# A minibinder against bacterial 7-methyl-GTP pyrophosphatase

The binder covers a patch of helices, loops and a little strand on bacterial 7-methyl-GTP pyrophosphatase. Part of this surface is rich in acidic residues and lysines, and part is a loop presenting a histidine and exposed backbone.

Target sequence: MPQKQLILASTSKYRQELLSRLAYSYSAQAPLVDEEKEKDPSLAPQALAEKLADLKAASLKAADKVVIGGDQLVSFEGRIIGKAHTPERAIEQLMSMQGKTHDLITAICVYDGDKKIAYTDITRMHMKKMTRAQIERYVQLDNPIDCAGSYKIEKHGIMLFDKIESQDFTAIQGLPLIELGKILENANL

Starting binder, 65 residues: GREEIFAELMVYVYNLGKRRGLNEKQLKEAIEIYTERQKYLGDKTYEEYKEKATDFVNDWIRVNR

In silico complex, binder last:
Amino acid sequence: MPQKQLILASTSKYRQELLSRLAYSYSAQAPLVDEEKEKDPSLAPQALAEKLADLKAASLKAADKVVIGGDQLVSFEGRIIGKAHTPERAIEQLMSMQGKTHDLITAICVYDGDKKIAYTDITRMHMKKMTRAQIERYVQLDNPIDCAGSYKIEKHGIMLFDKIESQDFTAIQGLPLIELGKILENANL
Amino acid sequence: GREEIFAELMVYVYNLGKRRGLNEKQLKEAIEIYTERQKYLGDKTYEEYKEKATDFVNDWIRVNR
């Protein structure tokens, strides 16, 4: 049987580092998806993440390839929480979420040729109650302006949490490696 | 220089946002935030700045959909 090429449909350095831990040879390619065309305010955050993961993987699918697509969203009180883009906005975003719970939704979609396999991880993030001064100090440490939800769990972001309910901590980082590993074991790689 | 690169990228952000359906109020707010964020990005290549500008627009649209 001809061996398929493994493609990661992402340019994210975080996702590349994560996938490398599964010891497959792969190439990373930018997905051919215009995400703004998938703007649909009626979709719940999970449904949007799953749609985007699917579109990314599908955009590079081919008979001789196994293609991984992914998308991760922060969902808080029914809303998508994006990137803050500035430290002041990161402080305000964290102030709105402190002492409360939000979801990290990490969707993957794998196309093995035309065969689609999908999986979604939901991690519940329980934030400490924090004062503005504590949040300002954290933002100065990590400058988390390009991270949805305004924290970097791999740096000092662990300081912000009372509890994290997760089945797979790698999903927090951007790819659910436990389930992805199972999916790839069943693919012709 | 850096000033010319940022001027070019501001036009790019505006045009991309407009093409993707942001109204004038949304575009004005996006440009204000984009301009402010440049203070916090540090030195980057032109390609890295453009990638960050594209990421900014995509995130902004996703949140403001």

Every structure and every effect on binding described here comes from computation, not experiment.

At the start, binder helix 1 reaches target E36, and helix 2 lies along target H85, T86, P87 and R89. Helix 3 and the tail extend from target D146 and H85 past D71 to the loop around P41. Each variant is made from the baseline, the best design so far, and compared with it.

## D59F

Binder D59, in helix 3, rests against target G82, K83 and H85, and hydrogen bonds to H85 and the K83 backbone. With phenylalanine here, predicted affinity comes out far behind the baseline.

No reliable bound arrangement emerges. The ring cannot make the aspartate's hydrogen bonds and is probably too bulky for this loop.

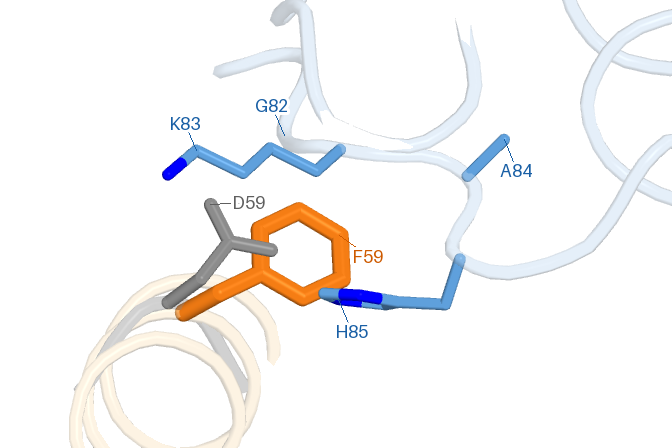
D59F laid onto the earlier pose, with the old side chain gray, the new one orange and target G82, K83, A84 and H85 blue. Dashes in these pictures mark polar contacts in a single prediction; only those that persist from model to model count as bonds in the text.

## R20K, I61R and R65W

Binder R20, in helix 1, forms a salt bridge with target E36, and I61, in helix 3, touches target K39. The terminal R65 contacts target K39, P41 and L48 and hydrogen bonds to the backbone of D40 and L43. The computed verdict on substituting all three is strongly unfavorable.

The binder cannot be placed with confidence. Losing the tail's hydrogen bonds or putting a positive charge beside target K39 could be responsible, but neither is isolated.

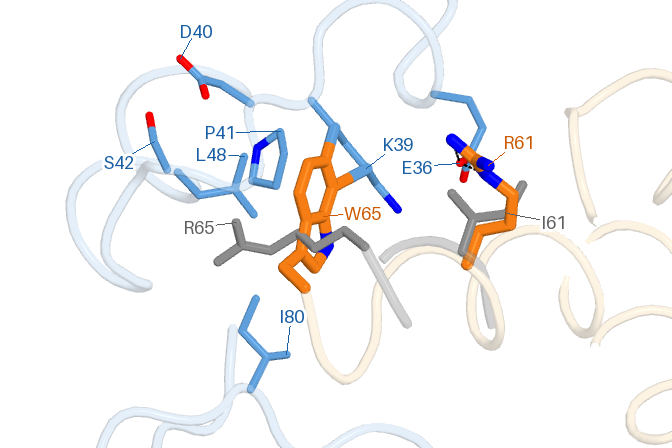
R65W and I61R with target E36, K39, D40, P41, S42, L48 and I80.

## N58K

Binder N58, in helix 3, only grazes target E36. In the prediction, lysine appears to boost binding, and N58K enters the baseline.

K58 merely brushes target E36 and K39, so contacts explain little. Lysine favors a helix more than asparagine does, which may steady helix 3.

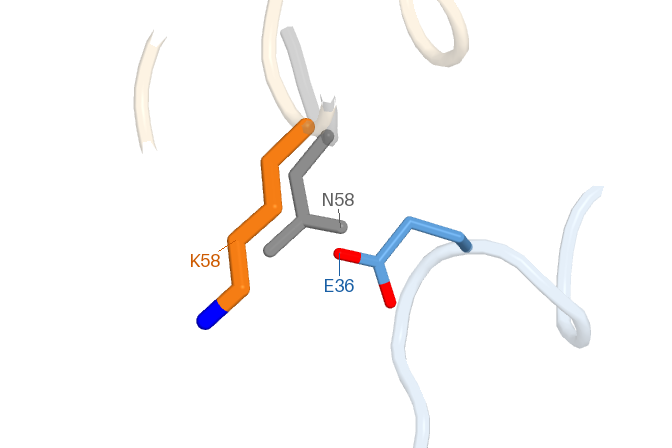
N58K with target E36.

## Y40L, F56L and I61Y

Binder Y40, in helix 2, lies against target P87. In helix 3, F56 meets target H85, and I61 meets target E36 and K39. With these three substitutions, the design is predicted to end up binding far worse.

The bound geometry is uncertain. Replacing both aromatic rings with leucine may weaken packing along the target's histidine loop, although I61Y could also contribute.

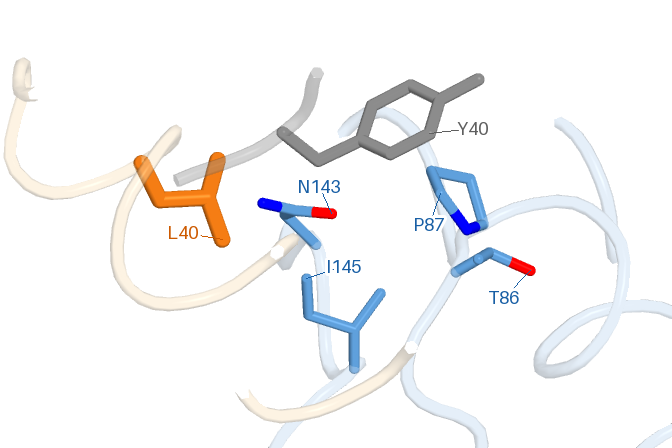
Y40L laid onto the earlier pose, with target T86, P87, N143 and I145.

## R20F, I33S and I61E

Binder R20 pairs with target D34 and E36, I33 in helix 2 touches target H85 and R89, and I61 touches target E36 and K39. The variant's modelled affinity falls sharply relative to the baseline.

No dependable complex is found. Salt bridges and nonpolar surface are removed together, so no single substitution can be blamed.

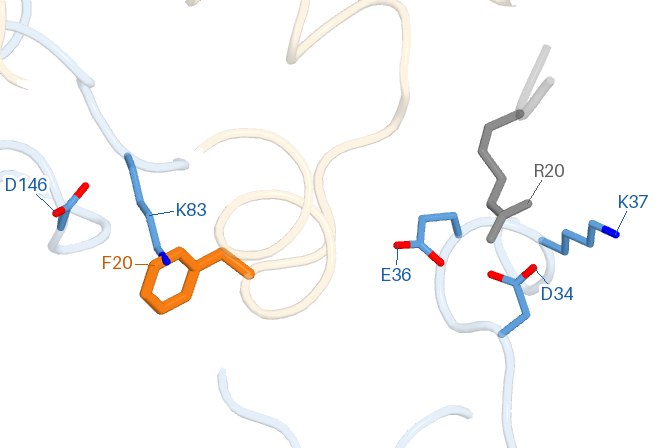
R20F laid onto the earlier pose, with target D34, E36, K37, K83 and D146.

## R20G, F56N and R62V

Binder R20 pairs with target D34 and E36, and F56 lies against target H85. Binder R62, in helix 3, forms salt bridges with target E35 and D71, hydrogen bonds to the Q72 backbone and touches I80. Set against the baseline, this variant's expected affinity comes out far behind.

Its placement is unresolved. All three side chains shrink and become less favorable to a helix, so both contacts and fold may suffer.

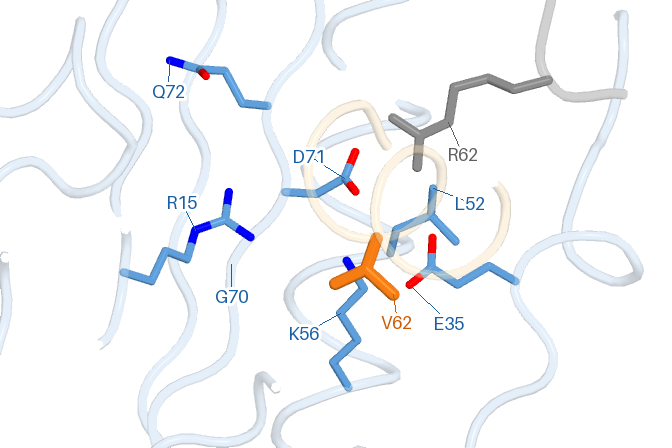
R62V laid onto the earlier pose, with target residues including E35, K56, D71 and Q72.

## E8R, A30M and K52I

Binder E8 in helix 1 and A30 in helix 2 have no lasting target contact, while K52 in helix 3 forms a salt bridge with target D146. The call on predicted binding is unfavorable.

None of the new residues holds a contact. The lost salt bridge is a plausible cause, though the other substitutions cannot be excluded.

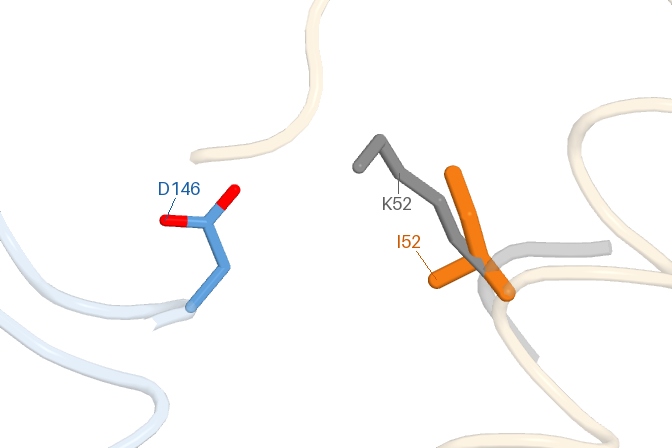
K52I with target D146.

## M10R

Binder M10, in helix 1, makes no consistent contact with the target. Arginine here appears to improve computed binding and is carried forward.

R10 also stays clear of the target, and binder I33 loses its contact with target H85. The contacts do not explain the gain.

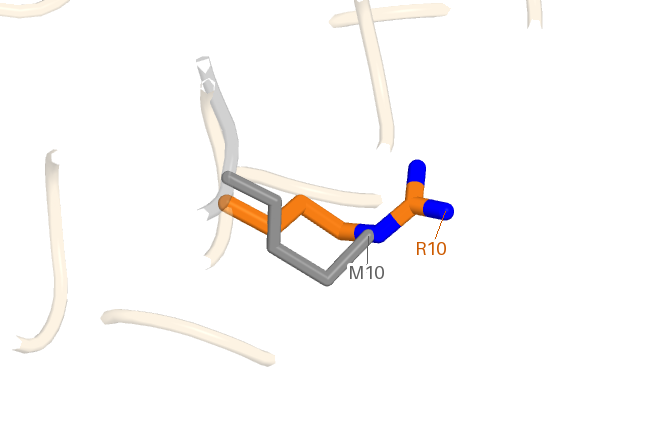
M10R, with no target residue close enough to draw.

## F56Q

Binder F56 sets its ring against target H85. With glutamine in its place, the design is expected to bind much worse.

No convincing bound position remains. This substitution isolates the position and suggests that a flexible polar side chain cannot replace the ring's packing against the histidine.

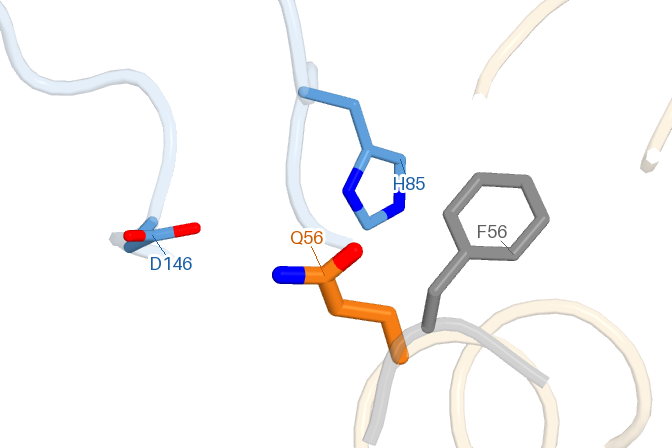
F56Q laid onto the earlier pose, with target H85 and D146.

## E36D

The binder's own E36, in helix 2, touches target T86. With aspartate, predicted affinity drops far below the baseline.

The complex cannot be modelled reliably. The charge is unchanged, so the cause may be aspartate's poorer fit to a helix, or a carboxylate held closer to the backbone.

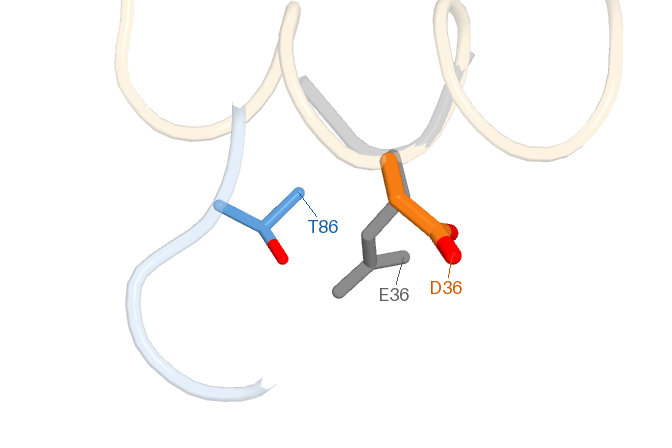
Binder E36D laid onto the earlier pose, with target T86.

## R37Y

Binder R37, in helix 2, touches and hydrogen bonds to target H85 and forms a salt bridge with D146. The tyrosine variant comes out ahead in predicted affinity and becomes the baseline.

Y37 nestles against target H85, I145 and D146 and hydrogen bonds to D146, while binder Y40 gains contact with I145. Elsewhere, binder E36 loses its packing against target T86, D59 its hydrogen bond to target H85, and R62 its salt bridge with target E35. Broader packing that keeps a polar link to D146 probably outweighs these losses.

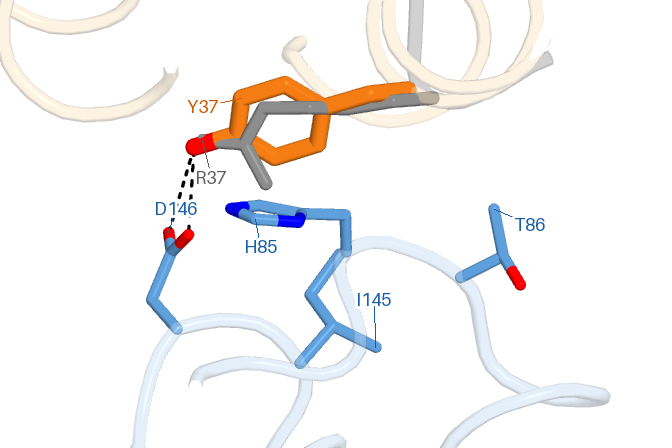
R37Y with target H85, T86, I145 and D146.

## K58L

In this baseline, binder K58 has no persistent target contact. The computed effect of leucine on binding is about neutral, so lysine stays.

L58 holds no contact either. Both residues suit a helix better than asparagine, which points to helix stability more than charge at this position.

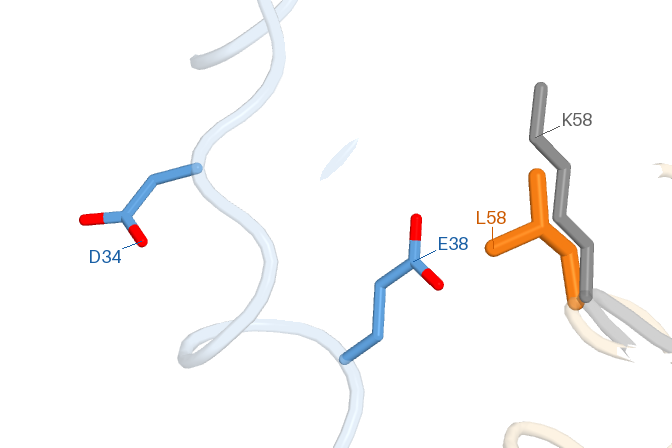
K58L with target D34 and E38.

## E36A, T45D and W60Y

Binder E36 now only skims target T86, loop residue T45 has no regular contact, and W60 in helix 3 just reaches target R89. Together the substitutions appear to boost predicted binding, and all three are kept.

A36 still skims T86, while D45 and Y60 hold no contact. Binder K58 now leans on target E36, and R62 regains its salt bridge with target E35. The binder may settle better, helped by alanine's preference for helices, but the credit cannot be divided.

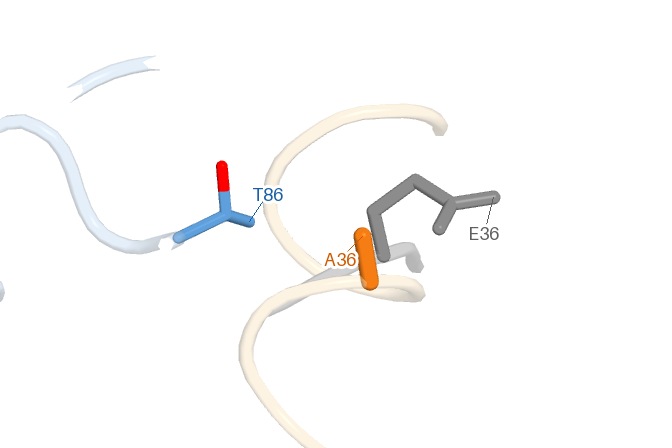
Binder E36A with target T86.

## Y37N, K52R and F56H

Binder Y37 contacts target H85, I145 and D146, K52 pairs with target D146, and F56 meets target H85. With all three substituted, the modelled design ends up binding far worse.

It finds no well-defined position. Weaker packing around H85 is a likely cause, though the individual effects are unknown.

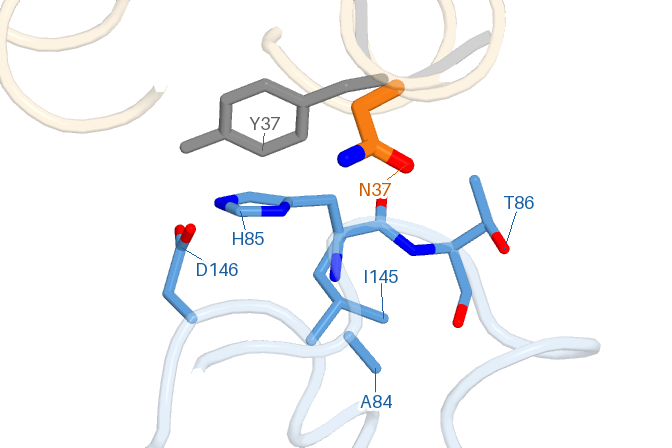
Y37N laid onto the earlier pose, with target A84, H85, T86, I145 and D146.

## D59W

Binder D59 still sits against target G82, K83 and H85 and hydrogen bonds to the K83 backbone. With tryptophan, computed affinity decreases greatly.

No trustworthy complex results. As with phenylalanine, a large aromatic group seems unsuited to a spot where a small hydrogen bond acceptor meets the target's backbone.

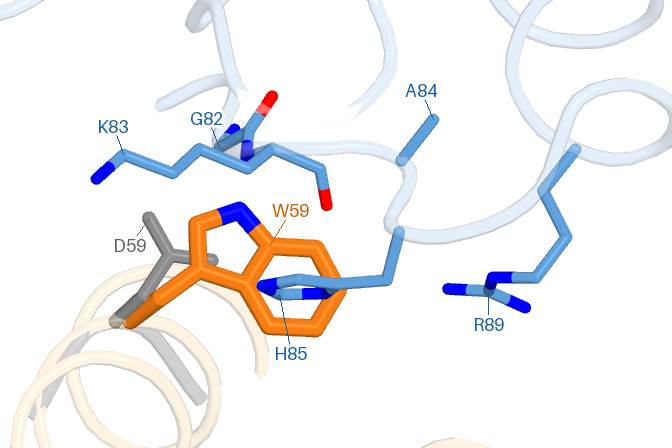
D59W laid onto the earlier pose, with target G82, K83, A84, H85 and R89.

## R62G

Binder R62 pairs with target E35 and D71, bonds to the Q72 backbone and touches I80, close to the like charge of target K56. The glycine variant comes out behind in predicted affinity.

G62 scarcely reaches target K39 and I80. Binder K58 gains a salt bridge with target E36, but R20 and I61 lose their contacts with target K39. The acidic site probably needs arginine's reach and charge, and glycine may also loosen the helix.

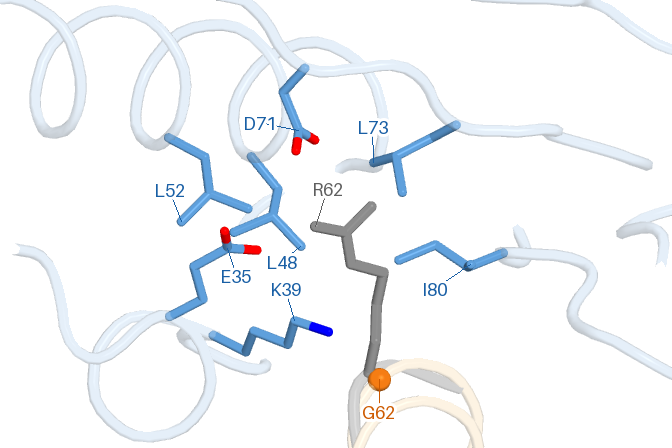
R62G with target E35, K39, L48, L52, D71, L73 and I80.

## R20L

Binder R20 forms salt bridges with target D34 and E36, lies against E36 and K37, and shares a backbone hydrogen bond with K39. For leucine, the predicted effect is roughly neutral, and the baseline stands.

L20 keeps the E36 packing and the K39 hydrogen bond, while binder R65 loses its packing against target P41. The salt bridges apparently add little, perhaps because water competes for these charges.

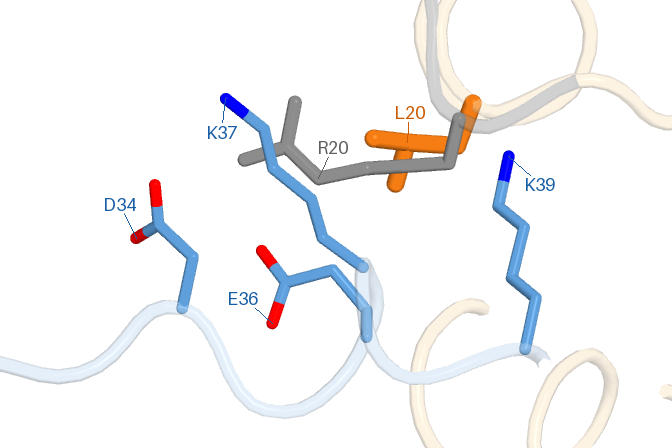
R20L with target D34, E36, K37 and K39.

## R20H

Histidine replaces the same binder arginine, with its contacts to target D34, E36, K37 and K39. This appears neutral for modelled binding, so R20 is retained.

H20 keeps the same contacts as leucine, and binder R65 again loses packing against target P41. Packing and the backbone bond may suffice here.

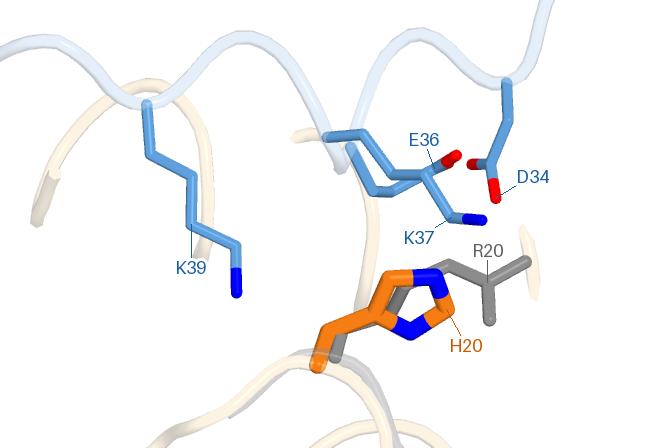
R20H with target D34, E36, K37 and K39.

## The highest-ranked design

The best design carries M10R, E36A, R37Y, T45D, N58K and W60Y. It is predicted to bind far better than the start, with a confidently modelled interface.

Final sequence: GREEIFAELRVYVYNLGKRRGLNEKQLKEAIEIYTAYQKYLGDKDYEEYKEKATDFVKDYIRVNR

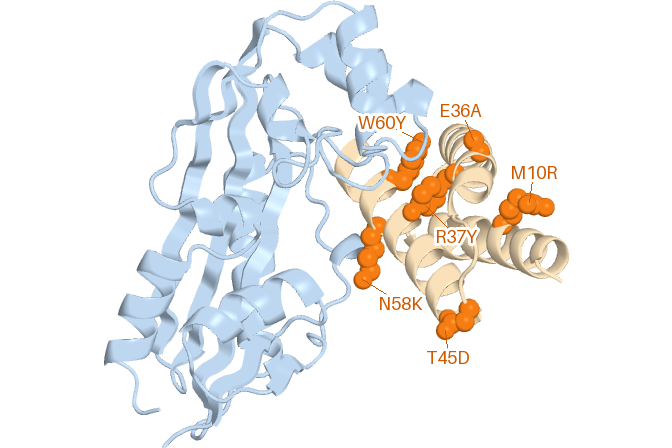
The whole final complex, with the target pale blue, the binder pale orange and side chains that differ from the start as orange spheres.

## What this target wants from a binder

The predictions favor aromatic packing around target H85: phenylalanine at binder position 56, and tyrosine at 37, which also reaches target I145 and D146. They favor a small acceptor, aspartate, at 59 against the target's K83 backbone, and arginine at 62 for target E35 and D71. Binder I33, Y40, K52, I61 and R65 add packing and polar contacts, but are substituted only in combinations, so their separate importance is uncertain.

Binder position 20 accepts leucine or histidine in place of arginine. Helix-friendly residues seem preferable at 58 and possibly 36, and arginine is favored over methionine at 10 without touching the target. The predictions argue against bulky aromatics at 59, glutamine at 56, aspartate at 36 and glycine at 62.